The surface that this minibinder covered on HycI, a hydrogenase maturation peptidase from Halococcoides cellulosivorans, was formed by two helical stretches and nearby loops. One stretch was polar and charged, while the other presented a patch of hydrophobic side chains. All the structures and changes in binding described here were predicted by computation, and none was measured.

Target sequence: MGGPRSAGVSDIVPSARPLVVLGVGSGQGDDRAGVALVDRLEAMDPPDVTAIAGGVAPENYTGPIREADPRAILVVDAVESGADPGAIGAFGIDDLRMGSISTHSAPPTMLVDFLEGTTDATVSLVGIQPATLDGATLSVPVARAVEALATTIASPREGV

Starting binder, 84 residues: PNEKREKLRELLRELMPDLSEDDVDFLLRQYDRLFPDDNEEYYERLKEGFKEIKEEEDENPDLDPSQVAFMMEMALEEVNEALQ

In silico complex, binder last:
């Protein structure tokens, strides 16, 4: 059991399976966080997890998402929330609609509505606070956040 | 169920017979939410938008029904915004 965990990451990541993880973003720097998580999960290949790199057009993947028949969908994106770089936070669709958070490569709120309306899954939006949107690689704090999420997703909880 | 909702169901069945019942029901729920008033202008603009989506589907065989359903939801939102 268990590599290191960020406080509260296990409470943020859905425990339900099958799980779809949809990574959003493909820009420079930390805007790649969601897709980087997908790459990491594909390498780990955890059971009952389907990782989909939605990139800048996540709406093109509604078919594969729905074909996985998930009980949970986790959408991961870089989210400006005023937190420290690498902070991981969970949001609901109402947070996007009310403007209490913003994203640099946001999934459209319509996509979240569509997935919740056309699957039995609960959709969770998880954001990683970026340090920089420039450069060829993830910043250190964002890379650590991606690894923490990936480790949590891949490590079944003890009470499972 | 209102008369406008059933007209839209018939249109969806005619234009997009491959949409699932769940997708049609979802689109009708979005229509009810976005266009609570009975307004023929909304219906006519939606009909035009859905026909354009059908034309794009005919020209691009890689589009699947789920993508088409999402494109139709976007058309609902676009007409709603244009008429606000």
């Amino acid at each position: 059991m268990g590599g290191p965990r960020s406080a509260g990451v296990s409470d943020i990541v859905p425990s339900a399976r099958p799980l779809v993880v949809l990574g959003v973003g493909s820009g420079q720097g930390d805007d790649r966080a969601g897709v980087a998580l997908v790459d990491r999960l594909e390498a780990m290949d955890p059971p009952d997890v389907t990782a989909i790199a939605g990139g800048v057009a996540p709406e093109n993947y509604t078919g594969p998402i729905r074909e996985a028949d998930p009980r949970a969908i986790l959408v991961v994106d870089a989210v400006e929330s005023g937190a420290d770089p690498g902070a991981i936070g969970a949001f609901g669709i109402d947070d996007l609609r009310m403007g209490s958070i913003s994203t640099h490569s946001a999934p459209p709120t319509m996509l979240v509505d569509f997935l919740e309306g056309t699957t039995d899954a609960t959709v969770s939006l998880v954001g990683i606070q970026p340090a920089t949107l420039d450069g060829a690689t993830l910043s250190v704090p964002v890379a650590r956040a991606v690894e923490a999420l990936a480790t949590t997703i891949a490590s079944p909880r003890e009470g499972v | 169920p209102n008369e406008k909702r059933e007209k839209l169901r018939e249109l969806l069945r005619e234009l997009m017979p491959d949409l699932s019942e769940d997708d049609v029901d979802f689109l009708l729920r979005q229509y009810d939410r976005l266009f609570p008033d009975d307004n023929e202008e909304y219906y006519e603009r939606l009909k035009e938008g859905f026909k354009e989506i059908k034309e794009e589907e005919d020209e691009n065989p890689d589009l699947d029904p789920s993508q088409v359903a999402f494109m139709m939801e976007m058309a609902l939102e676009e007409v709603n915004e244009a008429l606000q």

On the target, the polar stretch ran from E59 to E67, and the hydrophobic patch comprised M110, L111 and F114. Beyond the patch, the helix ended at G117 and T118 and led into a loop carrying T119 and D120. The binder laid its helix 4 across both stretches, while its helix 2 covered the end of that target helix and reached over to target R66.

The first round tried A69->V in binder helix 4, where the alanine rested against target F114. The mutation was computed to be neutral, so the starting design remained the running best. Valine touched the same ring and found no other partner, which suggests that there was room for its extra methyl groups but little for them to do.

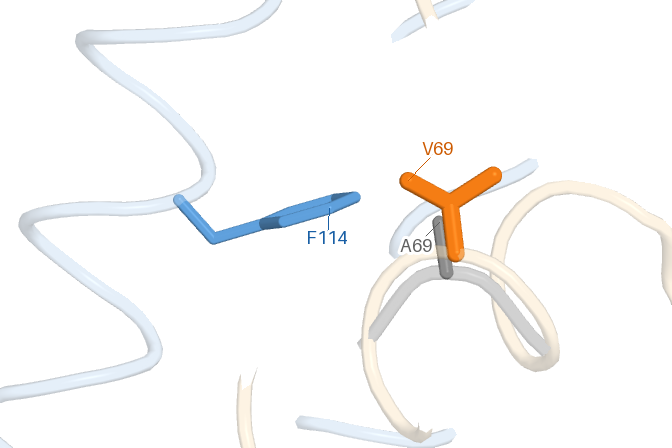
A69->V beside target F114, with the old side chain in gray, the new one in orange and the target in blue. Each close-up shows one of several predicted models, with close polar atoms joined by dashes; the discussion ignores those that don't recur across predictions.

Next came S66->T, also in helix 4. The serine lay against target T62 and hydrogen-bonded to T62, R66 and the backbone of G63. This change was computed to be unfavorable and was dropped. The variant could not be placed reliably on the target, so its contacts were unknown. Threonine keeps the hydroxyl but adds a methyl branch, which may have been hard to fit so near the target's backbone.

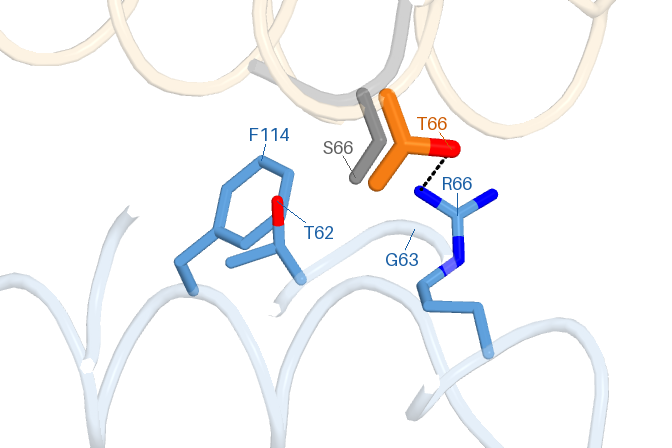
S66->T with target T62, G63, R66 and F114.

In round 3, F26->Q replaced a helix 2 ring that sat against target F114, G117 and T118. The result was computed to be unfavorable, and the phenylalanine stayed. No trustworthy bound structure emerged, but a flexible, polar amide would probably be a poor substitute for a broad hydrophobic face, especially over a glycine, which leaves the helix surface open to be covered.

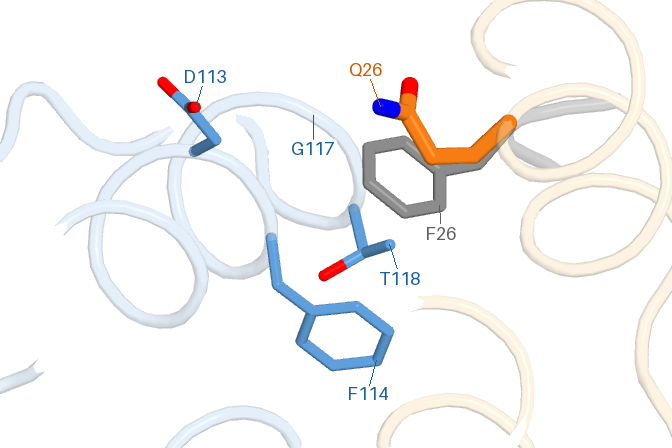
F26->Q overlaid on the earlier design's pose, with target D113, F114, G117 and T118.

Round 4 made F70->Y in helix 4, where the phenylalanine lay among target E59, M110, L111 and F114. Computed to be favorable, this mutation gave a new running best. Tyrosine touched the same residues, so the contacts alone did not explain the gain. Plausibly its ring preserved the hydrophobic packing while its hydroxyl suited the polar border of the patch.

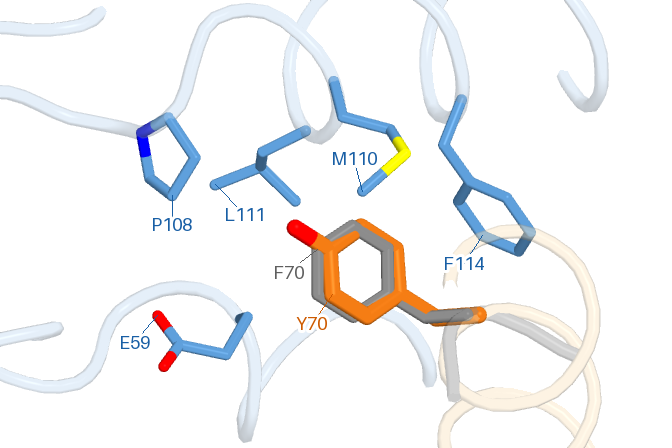
F70->Y among target E59, P108, M110, L111 and F114.

With Y70 in place, V68->I altered a helix 4 residue that had no lasting contact with the target. The computed effect was neutral, and the valine was retained. Isoleucine did not engage the target either: belonging to an interface helix does not put a side chain in the interface.

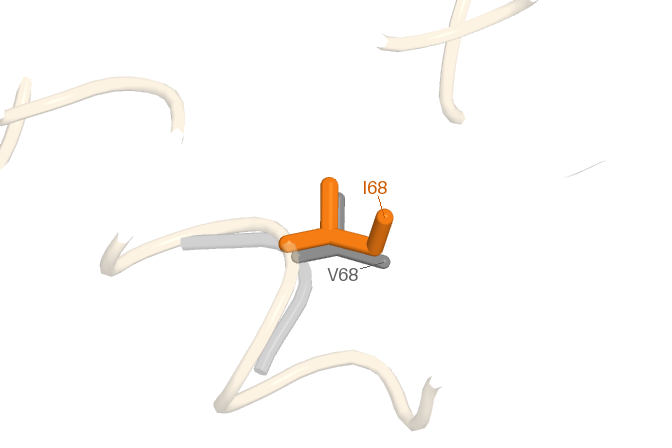
V68->I, with no target residue near enough to show.

The sixth round, M74->E, changed a helix 4 methionine that leaned on target M110. It was computed to be strongly unfavorable and was discarded. The model offered no dependable arrangement of the complex. A likely cost was bringing a carboxylate against a hydrophobic side chain, where it would shed water without gaining a compensating partner.

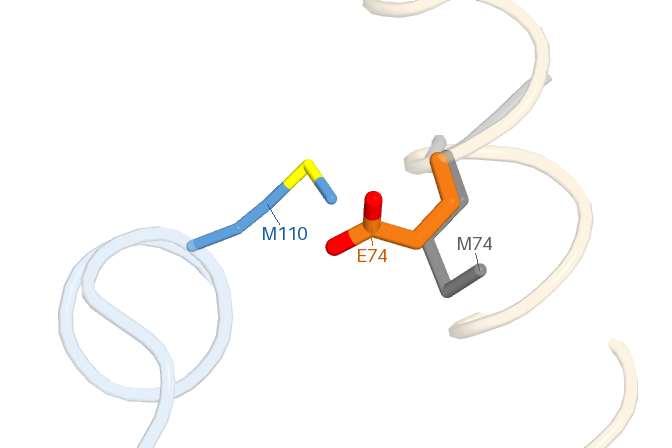
M74->E superimposed on the earlier design's pose, next to target M110.

Round 7 moved to helix 2 with D22->R, at an aspartate that made no consistent contact with the target. The mutation was computed to be favorable and joined Y70 in the running best. Arginine lay along target T118 and T119, hydrogen-bonded to the T118 backbone and formed a salt bridge with D120. Elsewhere, binder F26 gained contact with target D113, while binder S66 lost its hydrogen bond to target R66 and binder Q67 parted from target N60. Length and positive charge together probably let the arginine extend the interface onto the acidic loop.

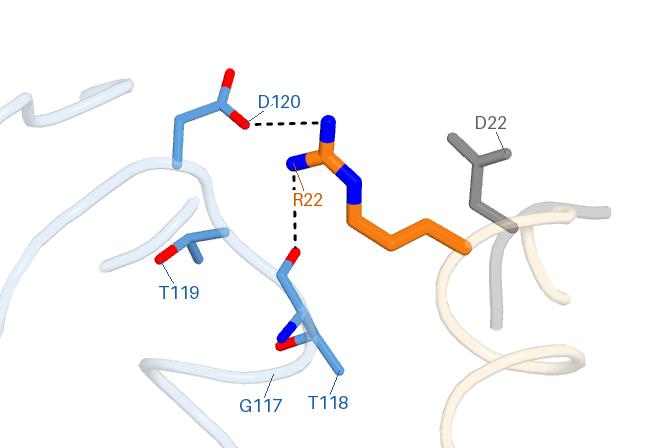
D22->R with target G117, T118, T119 and D120.

At the neighboring position, D23->L removed an aspartate that formed a salt bridge with target R66. This was computed to make little difference and was not adopted. Leucine nestled against target R66, F114 and T118. Binder S66 regained its hydrogen bond to target R66, but lost its packing there and its bonds to T62 and the G63 backbone. The new hydrophobic contact seems to have roughly repaid the lost polar interactions.

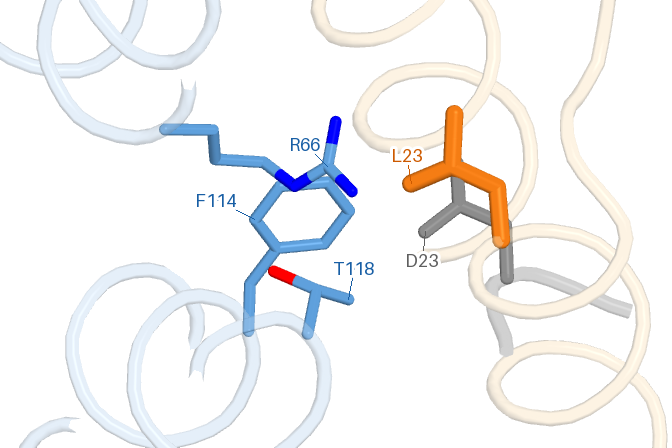
D23->L with target R66, F114 and T118.

In round 9, R22->Q replaced the arginine that reached target T118, T119 and D120. The exchange was computed to be unfavorable, so R22 remained. Glutamine still touched T118 and bonded to its backbone, but let go of T119 and D120. Binder S66 also traded its bond to the target G63 backbone for one to R66. The comparison suggests that the backbone bond was not all that arginine offered, and that its charge and reach mattered.

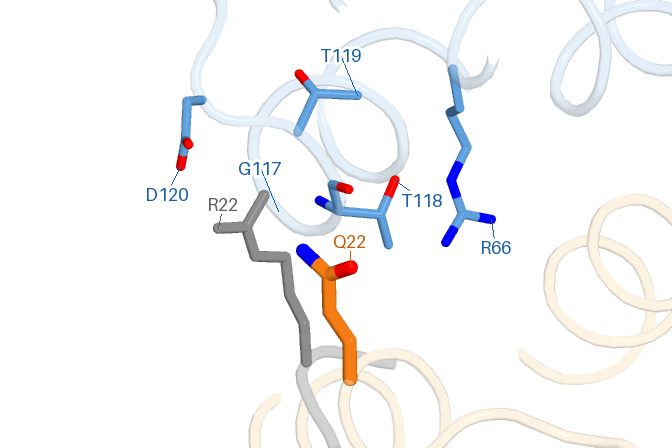
R22->Q with target R66, G117, T118, T119 and D120.

Round 10 tested Y70->S, at the tyrosine surrounded by target E59, M110, L111 and F114. The outcome was computed to be highly unfavorable, and the tyrosine was kept. Of those partners, serine reached only F114, although binder S66 recovered its hydrogen bond to target R66. Taken with the phenylalanine result, this implied that the large ring did most of the work and that a hydroxyl alone could not replace it.

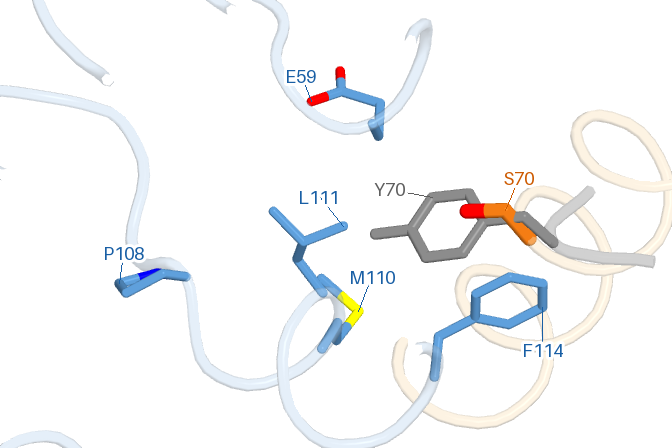
Y70->S among target E59, P108, M110, L111 and F114.

F26->I followed, changing the helix 2 ring that by then covered target D113, F114, G117 and T118. It was computed to be unfavorable by a wide margin and was set aside. Isoleucine held on to T118 alone, and binder R22 lost both its packing on target T118 and T119 and its salt bridge to D120. The return of the binder S66 bond to target R66, and of binder Q67 to target N60, did not compensate. Since both glutamine and isoleucine fell short, the site appeared to need the size and flat shape of a ring, which may also have steadied R22.

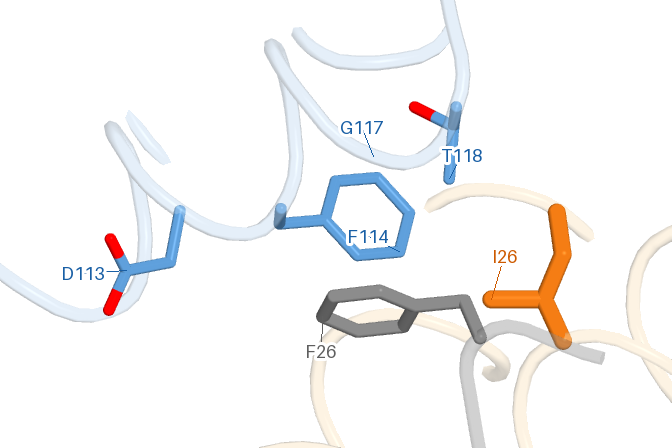
F26->I with target D113, F114, G117 and T118.

The twelfth round made D64->T in the binder loop before helix 4, where the aspartate only grazed target G63. This mutation was computed to be unfavorable, leaving the running best unchanged. Threonine had no persistent target contact, and binder S66 exchanged its packing against target R66 for a hydrogen bond. These shifts did not clearly explain the result. Aspartate often stabilizes the start of a helix, so the effect may have arisen within the binder.

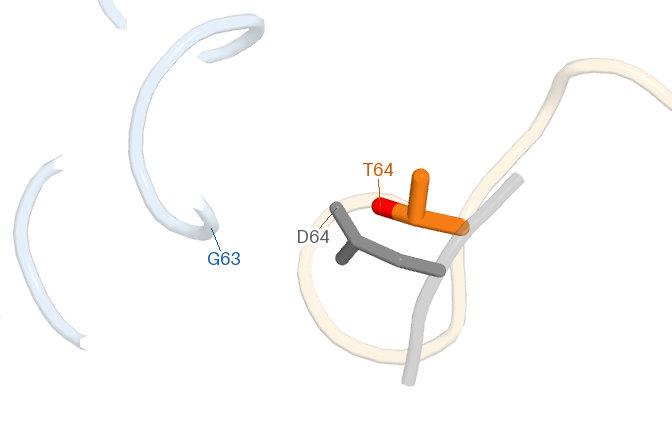
D64->T near target G63.

Round 13 introduced D23->W at the aspartate paired with target R66. Tryptophan was computed to be strongly unfavorable and was rejected, with no convincing binding geometry to inspect. Leucine had removed the same salt bridge at no apparent cost, so the likelier problem was fitting a bulky, rigid indole into this space.

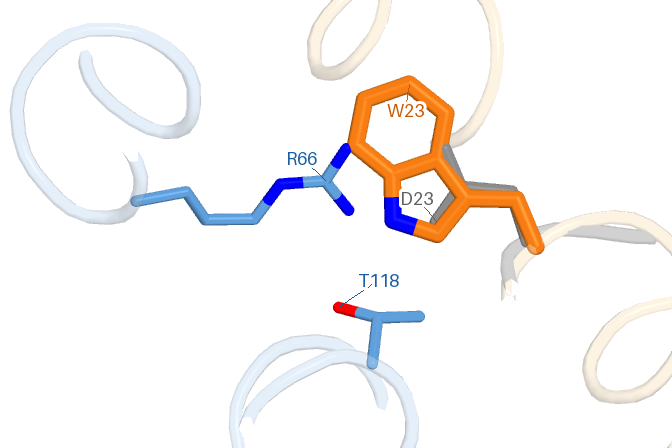
D23->W placed on the earlier design's pose, with target R66 and T118.

Farther along helix 4, E77->H changed a glutamate that lay against target M110. The substitution was computed to be favorable, and the running best now carried R22, Y70 and H77. Histidine also touched only M110, so no new partner accounted for the improvement. A largely neutral ring was probably a better neighbor for methionine than a carboxylate, echoing the result with glutamate at binder position 74.

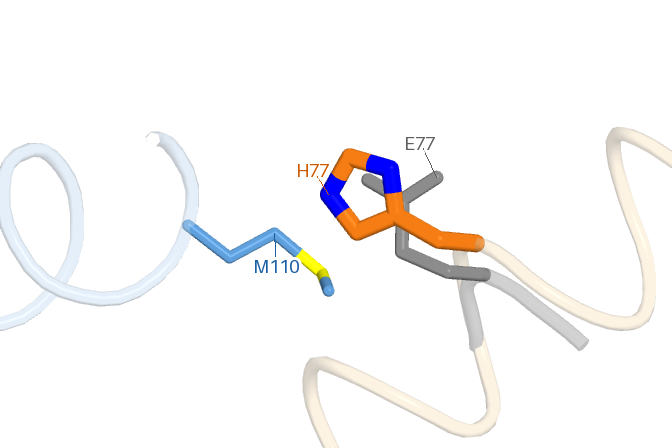
E77->H beside target M110.

Round 15 combined D25->N/E73->L/M74->Q. In helix 2, D25 had no regular contact with the target. In helix 4, E73 and M74 both touched target M110 at this stage, and E73 sat near the like charge of target D113. Together the mutations were computed to be favorable, and all three entered the running best. N25 stayed clear of the target, L73 packed against M110 and F114, and Q74 kept the M110 contact. Replacing a repelled charge with a hydrophobic side chain at position 73 was a plausible source of the gain, but none of these mutations was tested alone. In this combination at least, position 74 accepted a neutral amide, hinting that glutamate's earlier difficulty lay in its charge.

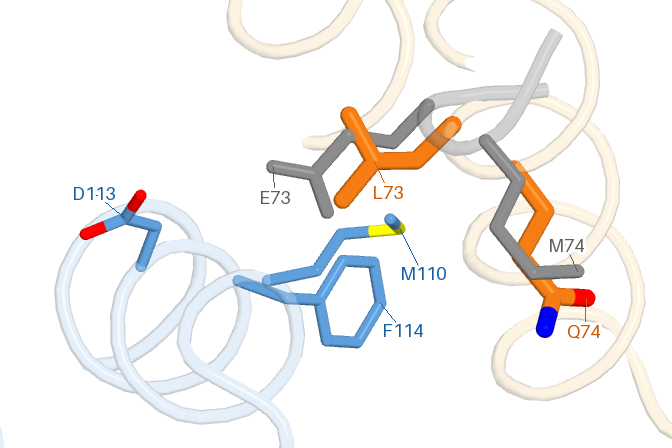
E73->L/M74->Q with target M110, D113 and F114.

Round 16 repeated V68->I on this updated binder, in which the valine still had no stable target contact. Once more the change was computed to be neutral, and it was left out. Isoleucine remained unengaged, so the mutations along helix 4 had apparently given the position no new role.

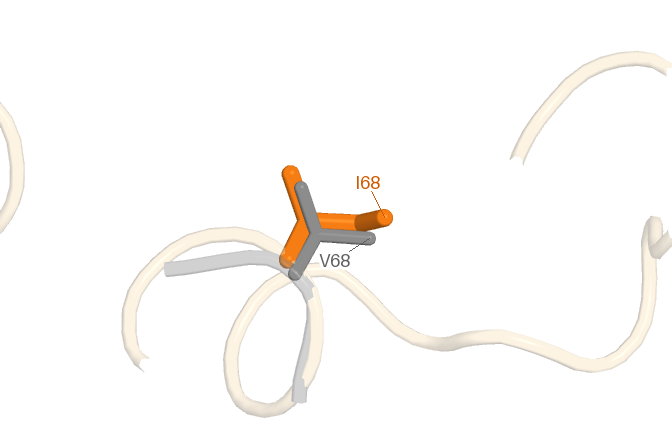
V68->I, with no target residue within drawing distance.

The next set, D38->N/E40->D/P65->K, fell in a binder loop, helix 3 and the start of helix 4, respectively. None of the original residues was in sustained contact with the target. The computed outcome was essentially unchanged, and the running best stood. The replacements found no target partners either, probably leaving their altered charges too remote to matter much.

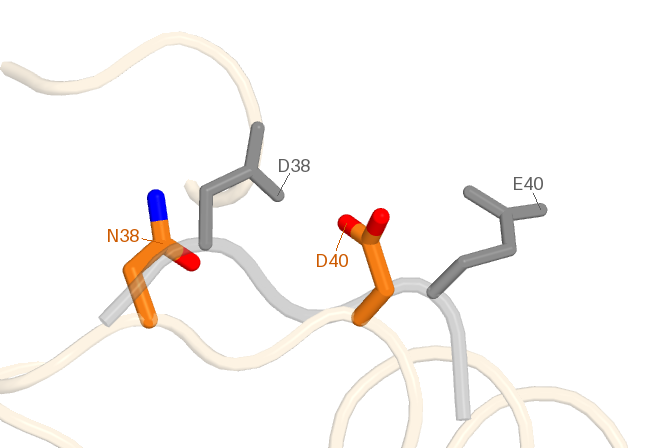
D38->N/E40->D, with no target residue close enough to appear.

In round 18, L12->I/L28->A/M72->L changed hydrophobic residues in binder helices 1, 2 and 4, all outside the interface. The set was computed to be neither favorable nor unfavorable and was not carried forward. The new side chains likewise stayed off the target, while binder R29 lost its hydrogen bond to the backbone of target G117. That bond may have contributed little, although opposing effects could have been hidden in the combination.

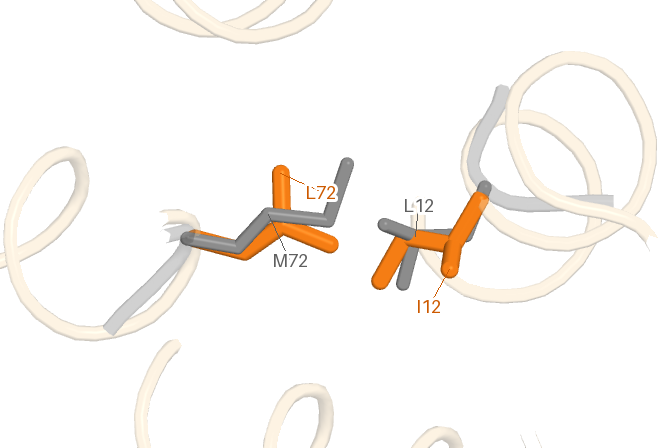
L12->I/M72->L, with no target residue near enough to draw.

The best design overall was the one reached in round 15, which differed from the start by D22->R/D25->N/F70->Y/E73->L/M74->Q/E77->H. It was computed to be far more favorable than the starting binder, and its interface was predicted with confidence.

Final binder sequence: PNEKREKLRELLRELMPDLSERDVNFLLRQYDRLFPDDNEEYYERLKEGFKEIKEEEDENPDLDPSQVAYMMLQALHEVNEALQ

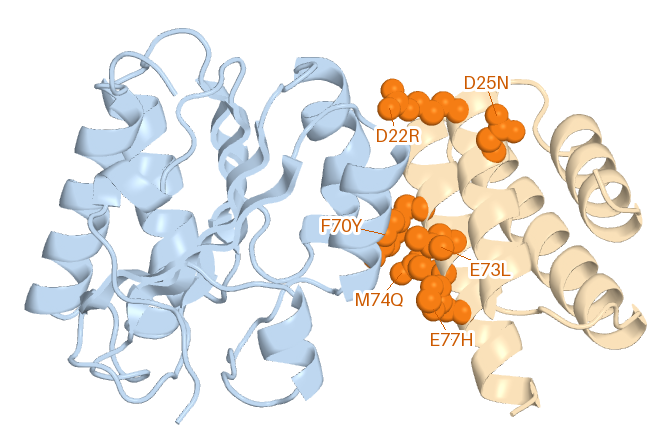
The whole final complex, with the target in pale blue, the binder in pale orange and the side chains that differ from the start as orange spheres.

For this surface of HycI, the predictions favored a binder anchored by aromatic rings at positions 26 and 70. Binder F26 covered target F114 and the end of its helix, and binder Y70 filled the site among target E59, M110, L111 and F114, also hydrogen-bonding to the L111 backbone in the final model. Facing target M110, the preferred side chains carried no negative charge: histidine at binder position 77, and leucine and glutamine at 73 and 74, the latter two supported only as part of a combination.

Around that center, the predictions favored a long, positive side chain at binder position 22 to reach target D120, a small serine at 66 against target T62 and R66, and aspartate at 64. Binder position 23 could meet target R66 with either aspartate or leucine. The changes to avoid, by the same predictions, were losing either aromatic ring, placing glutamate beside target M110, and introducing tryptophan at binder position 23 or threonine at 66. Rounds in which neither the old nor the new side chains reached the target brought no computed benefit.